Q: The target is NrdH-redoxin from Kocuria: MSTLPAGPAVTLLTRPGCHLCEAARAAVARVTGDLGLGWTELDVDQDPELARRHAEEIPVVLVDGVPRDFWQIDERRLTRLLRERLAG

The starting nanobody, numbered sequentially along its chain, is: DVQLVESGGGLVQPGGSLRLSCAASGFTSSIYAMGWFRQAPGKEREFIGAIRVADGSTFYAVSEKGRFTISRDNSKNTLYLQMNSLRPEDTAVYYCAANVIEGGDESLELYWGQGTLVTVSS

Predicted complex (target, then binder):
Amino acid sequence: MSTLPAGPAVTLLTRPGCHLCEAARAAVARVTGDLGLGWTELDVDQDPELARRHAEEIPVVLVDGVPRDFWQIDERRLTRLLRERLAG
Amino acid sequence: DVQLVESGGGLVQPGGSLRLSCAASGFTSSIYAMGWFRQAPGKEREFIGAIRVADGSTFYAVSEKGRFTISRDNSKNTLYLQMNSLRPEDTAVYYCAANVIEGGDESLELYWGQGTLVTVSS
Repeated sequence: MSTLPAGPAVTLLTRPGCHLCEAARAAVARVTGDLGLGWTELDVDQDPELARRHAEEIPVVLVDGVPRDFWQIDERRLTRLLRERLAG
Repeated sequence: DVQLVESGGGLVQPGGSLRLSCAASGFTSSIYAMGWFRQAPGKEREFIGAIRVADGSTFYAVSEKGRFTISRDNSKNTLYLQMNSLRPEDTAVYYCAANVIEGGDESLELYWGQGTLVTVSS
């Protein structure tokens, strides 16, 4: 398959029962929506390796696999980081 | 090498207050945010609240509103947790955590302290 995402891959890692995850979903949706990007959510409990690495820092936002924010998402910073990725 | 050292734990009676400290040292990168967690016997580690360093904004788990206050002394890189109206169910090991900006691409890495025990009992 030769079709690739036009922009960076944005992933939010979450866990059931996570108090901060609803706010994090809203923040990611706002930022990516304003930039015309998609995003995905992964439940860390579905992957033991992700759970081992990230369970205590949930929610976490990854951009192209790199952690960019934890817990409460700074929308201005995330927007800047994504714009920088789009410009390259 | 980032080190986080909690202190101030101990035995306190129900209804009492306690102030925990977390001293951050040994880092060459910027601390992005700091927070407090706790782990009671037989339970998973639980988020209490955190502070974002750049603007001093704080946010808390819903269950802890009104009794716990997070603050930070920027000049000493020390995070505080003021706990009031303590109850036996607040008995736990309390952990400090820090999100640190690493590398030139501003990736974040999480560091943990070793914990300080708080026991609330008559």

A: All structures and effects here come from computational prediction rather than measurement, so real binding may differ.

Q: What does N99->D/D105->N/E106->D in the binder's CDR3 do?

A: Predicted affinity falls. In the starting design, our template, N99 rests against target F70 and W71, D105 and E106 make backbone hydrogen bonds to target R68, and E106 forms salt bridges with target R77 and R80. The variant has no reliable pose, but a charge beside aromatic rings and a shorter acid at 106 are plausible costs.

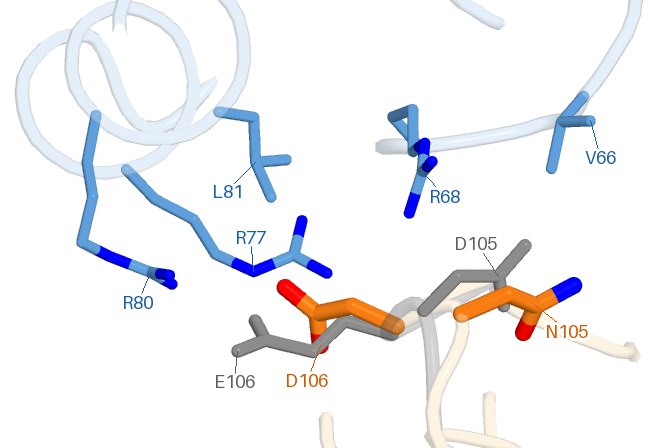
Binder E106->D and D105->N near target R68, R77 and R80, with old side chains gray, new ones orange and target residues blue. These views use one predicted model apiece and draw its polar contacts as dashes; only those that persist from model to model count as bonds in the text.

Q: How about G35->L/R52->K/D105->N?

A: Computed binding goes down sharply. In the template, G35 in CDR1 just grazes target W71, and R52 in CDR2 lies against target D74. Leucine may crowd the tryptophan, though the new arrangement is too uncertain to blame one mutation.

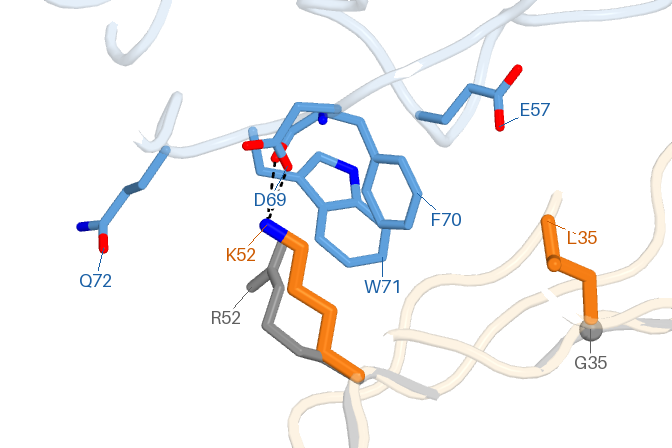
R52->K and G35->L near target F70, W71 and Q72, with the old binder overlaid on the new pose.

Q: And F59->T/L110->N?

A: This is predicted to be neutral, so the template stays. Threonine in CDR2 keeps the contact with target Q72 and adds a hydrogen bond to it. In CDR3, N110 touches target F70 where leucine touched E57 and W71, while binder Y32 and L108 lose contact with target D69. Gains and losses may cancel.

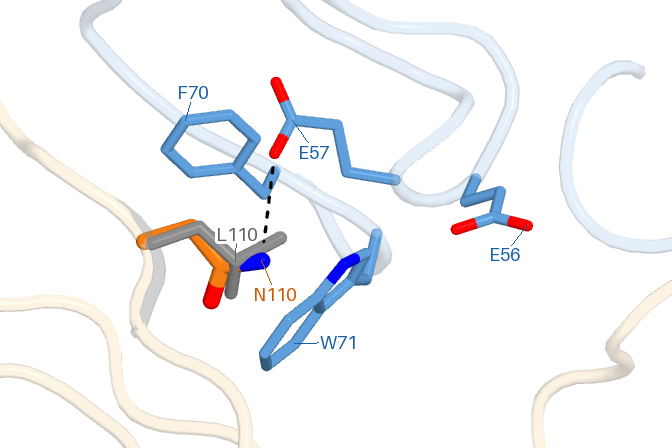
L110->N beside target E56, E57, F70 and W71.

Q: What happens with R52->K/L110->A?

A: Predicted binding is weaker. Lysine keeps the charge of the arginine beside target D74, but alanine lacks most of the side chain that meets target E57 and W71. Lost packing is a reasonable guess, with no dependable structure to confirm it.

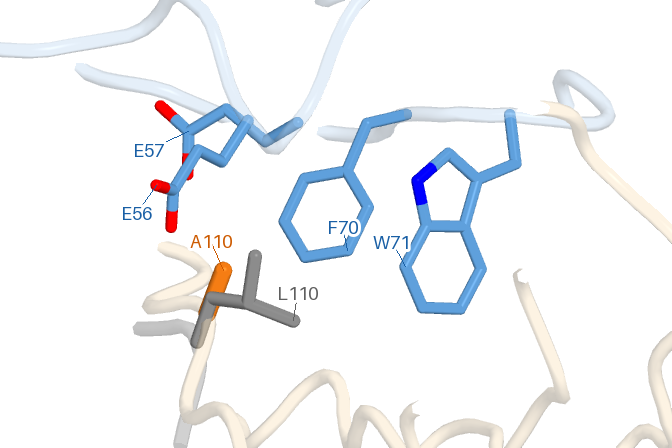
L110->A beside target E56, E57, F70 and W71.

Q: How does Y32->K/N99->M fare?

A: Predicted affinity is about the same, and the template is kept. Binder Y32 hydrogen-bonds to target D69 and leans on R77; lysine gives this up and puts a positive charge near that arginine. M99 touches target F70 but no longer W71. New contacts, including binder F47 with target W71, may compensate.

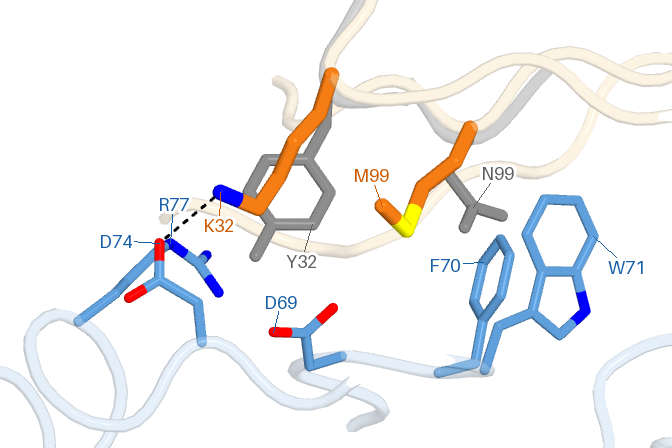
Y32->K and N99->M near target D69, F70, W71 and R77.

Q: What about Y32->L/G35->R/A50->N, across CDR1 and CDR2?

A: The combination is predicted to be deleterious. Leucine cannot make the tyrosine's hydrogen bond to target D69, though the previous variant tolerates that loss. Binder G35 and A50 lie at the edge of target W71, where larger polar residues may fit poorly. The variant's own contacts are unresolved.

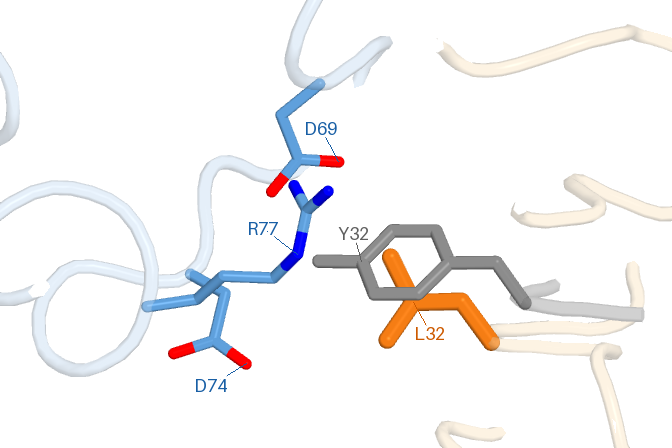
Y32->L beside target D69, D74 and R77.

Q: And I101->L/D105->G/E106->G, all in CDR3?

A: Computed binding goes down. Binder I101 has no consistent target contact, whereas glycine at 106 removes the acid that pairs with target R77 and R80. Two glycines might also loosen the loop, but the model cannot place this variant reliably.

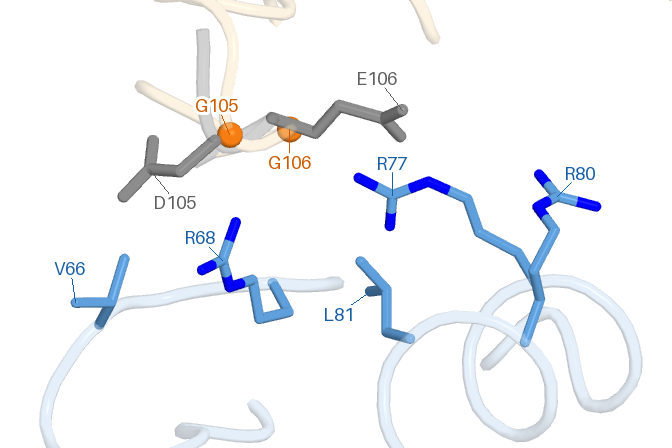
E106->G and D105->G near target R68, R77 and R80.

Q: What does D105->W/E106->A/S107->W do to that stretch?

A: Predicted affinity falls, and no clear pose emerges. The acid at 106 is again missing, and binder S107, which only brushes target V66, P67 and R68, becomes much larger. Either lost charge pairing or crowding could contribute.

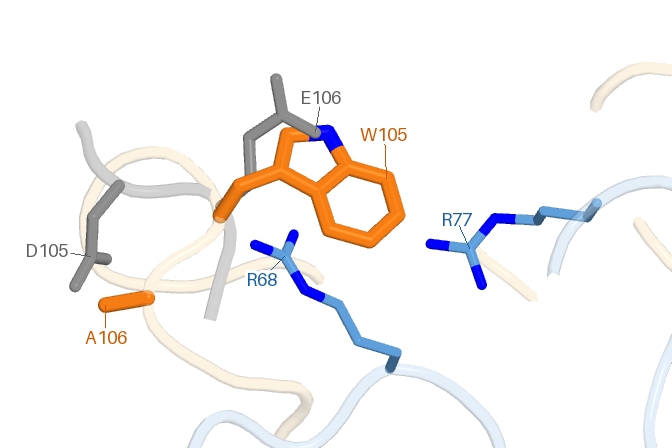
E106->A and D105->W near target R68 and R77, with the old binder overlaid on the new pose.

Q: How about N99->L/D105->G?

A: Predicted affinity rises, and this variant becomes the template. L99 meets target F70 and W71 as asparagine does, but a nonpolar side chain probably suits those rings better. Binder F47 also gains contact with W71. G105 loses the backbone bond to target R68, so leucine seems the likelier contributor, although the two mutations are not separated.

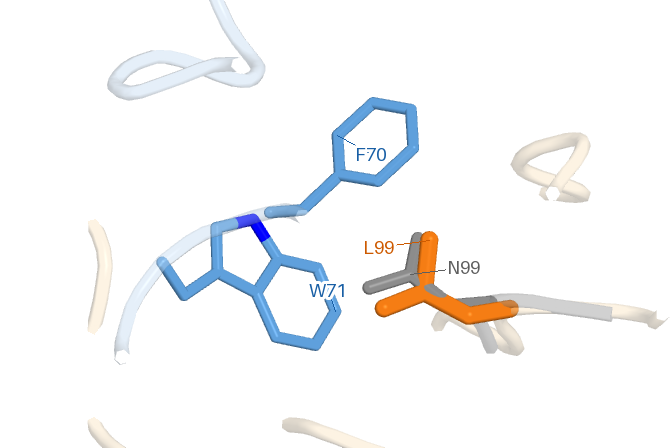
N99->L against target F70 and W71.

Q: On that template, what does L99->D/E102->R/E106->G do?

A: Predicted binding is much weaker. Aspartate brings a charge to the position facing target F70 and W71, and glycine removes a side chain that here rests on target L81. Binder E102 has no regular partner. Burying an acid could be costly, but the variant's geometry is uncertain.

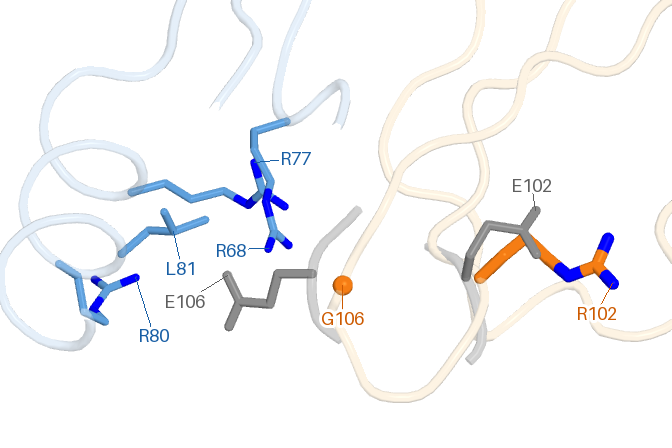
E106->G and E102->R with target R68, R77, R80 and L81.

Q: And R52->D/L108->W?

A: Computed binding goes down steeply, leaving no trustworthy pose. In the template, R52 hydrogen-bonds to the backbone of target Q72. L108 in CDR3 pairs its backbone with target P67 and nestles against R68, F70 and R77. Tryptophan may be too large there, and an acid at 52 may be repelled by target D74.

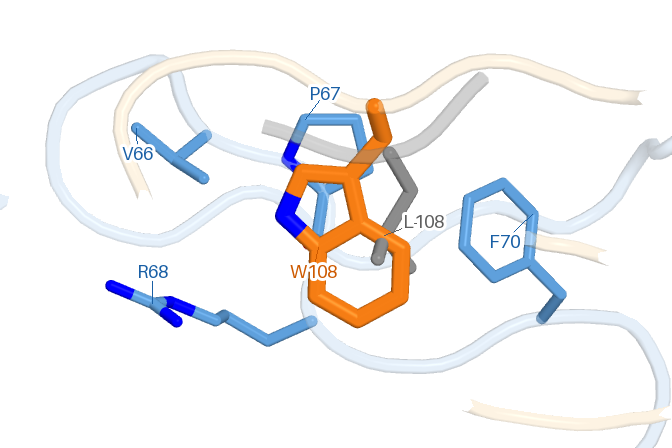
L108->W near target P67, R68 and F70, with the old binder overlaid on the new pose.

Q: What happens with R52->H/E102->L/G105->D?

A: Predicted binding is much stronger, making this the template, with L99 retained. Histidine keeps the hydrogen bond to the backbone of target Q72 and also lies against that residue. Restoring D105 recovers the backbone bond to target R68, and binder L108 trades contact with target R77 for D69. L102 makes no lasting contact, so the interface does not explain any part it plays. No single mutation can take the credit.

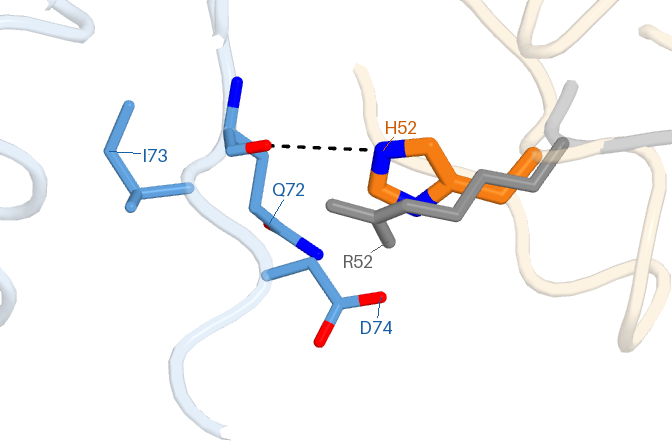
R52->H beside target Q72, I73 and D74.

Q: How does L108->F/L110->A fare?

A: The pair is predicted to be strongly deleterious. Binder L108 covers target R68, D69 and F70, while L110 covers target E57 and W71. Enlarging one and trimming the other may spoil the fit around the aromatic patch, though the new contacts cannot be established.

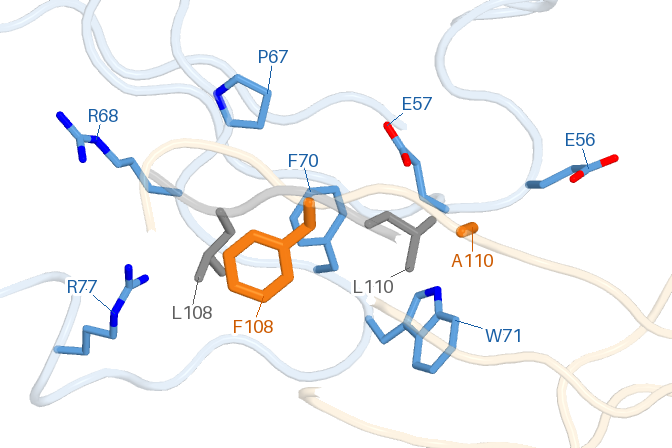
L108->F and L110->A near target E57, R68, F70 and W71.

Q: What about F59->M/D105->W?

A: Predicted affinity falls sharply. Methionine keeps the phenylalanine's contact with target Q72 but loses W71. W105 retains the backbone bond to target R68 and adds packing against R68 and R85. However, binder H52 lets go of target Q72, and E106 loses its backbone bond to R68. Those losses may outweigh the added surface.

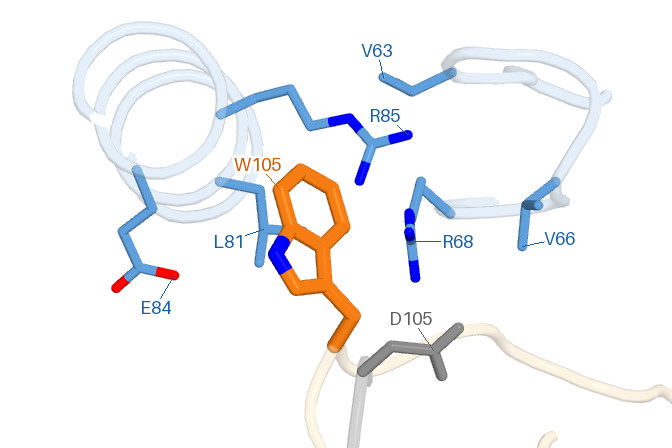
D105->W near target V66, R68 and R85.

Q: And L99->F/D105->L?

A: Computed binding goes down a long way. F99 still touches target F70 and W71 and reaches E57, which binder L110 no longer contacts. L105 keeps the backbone bond to target R68. The contacts do not readily explain so large a drop; crowding at 99 or losing an acid near R68 are possibilities.

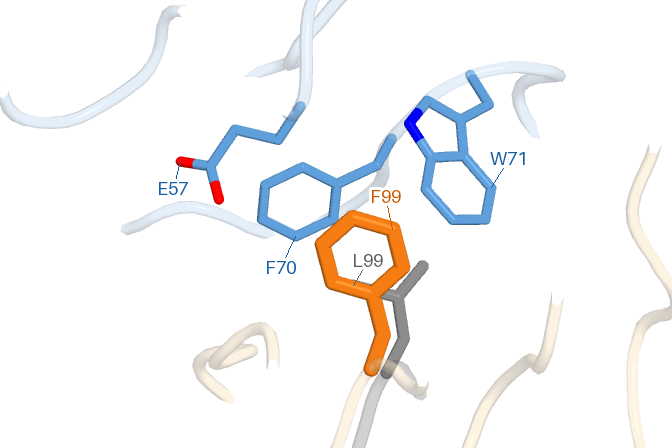
L99->F against target E57, F70 and W71.

Q: What does H52->P/F59->R in CDR2 do?

A: Predicted binding is far weaker. Proline cannot donate the histidine's hydrogen bond to target Q72 and loses steady contact altogether. R59 still meets Q72 but not W71, and binder Y32 and L108 stop packing against target D69. A looser hold on this part of the target is a likely cause.

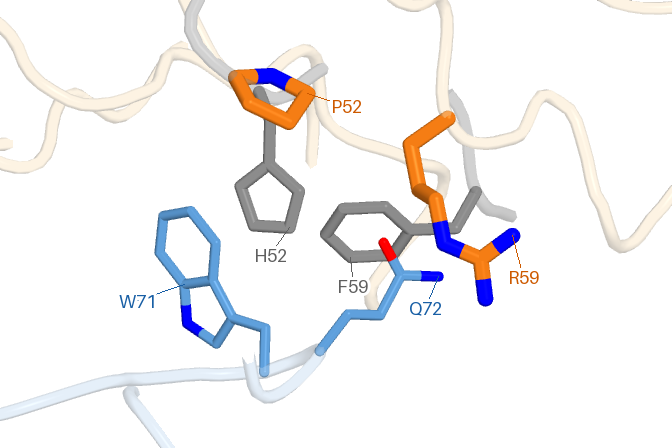
F59->R and H52->P beside target W71 and Q72.

Q: How about H52->R/L99->N/L110->T?

A: There is a large fall in predicted affinity. R52 keeps the bond to target Q72 and gains a salt bridge with D74, but stops packing against Q72. N99 returns a polar group to target F70 and W71, while T110 hydrogen-bonds to target E57 and leaves W71. The new polar interactions apparently fail to make up for the changes in packing.

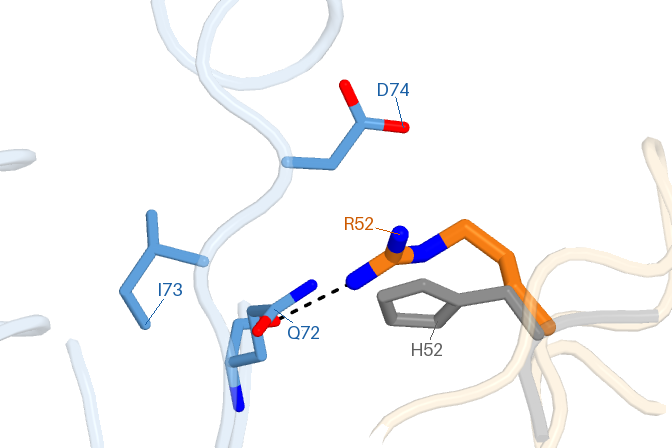
H52->R beside target Q72, I73 and D74.

Q: And D105->R/L110->F?

A: This is predicted to be strongly deleterious. R105 keeps the backbone bond to target R68, and F110 adds target F70 to the leucine's contacts with E57 and W71, so the contacts offer no clear reason. A positive charge near the target's arginines, or a rigid ring at 110, may be unfavorable.

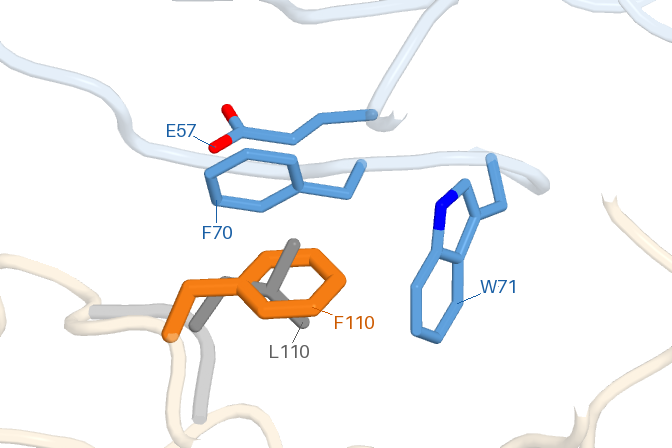
L110->F against target E57, F70 and W71.

Q: Which design comes out best overall?

A: The last template, which differs from the start by R52->H/N99->L/E102->L. Its predicted binding is much stronger than the start's, and its interface is modelled with confidence. The sequence is: DVQLVESGGGLVQPGGSLRLSCAASGFTSSIYAMGWFRQAPGKEREFIGAIHVADGSTFYAVSEKGRFTISRDNSKNTLYLQMNSLRPEDTAVYYCAALVILGGDESLELYWGQGTLVTVSS

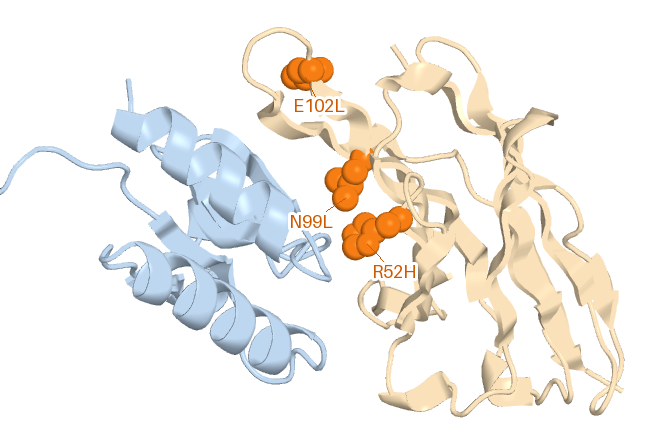
The final complex, with the target pale blue, the binder pale orange and the side chains of binder H52, L99 and L102 as orange spheres.

Q: What does this target want from a binder?

A: The predictions favor a mostly nonpolar cover for target F70 and W71: leucines at binder 99, 108 and 110, aromatic residues at 37, 47 and 59, and small ones at 35, 50 and 97. There is some latitude, since variants carrying T59 with N110, or K32 with M99, are predicted to be neutral against the start.

Around that patch, they favor histidine at 52 against target Q72, and a CDR3 whose backbone bonds to target P67 and R68, with aspartate at 105 and glutamate at 106 to reach target R77 and R80. At the edges, binder Y32 bonds to target D69 and binder E44 pairs with target R15.

They disfavor variants with an acid at 99, aromatic rings at 99, 108 or 110, alanine at 110, bulky residues at 35, or a shortened side chain at 106. Each of these comes with other mutations, so the individual preferences remain inferences.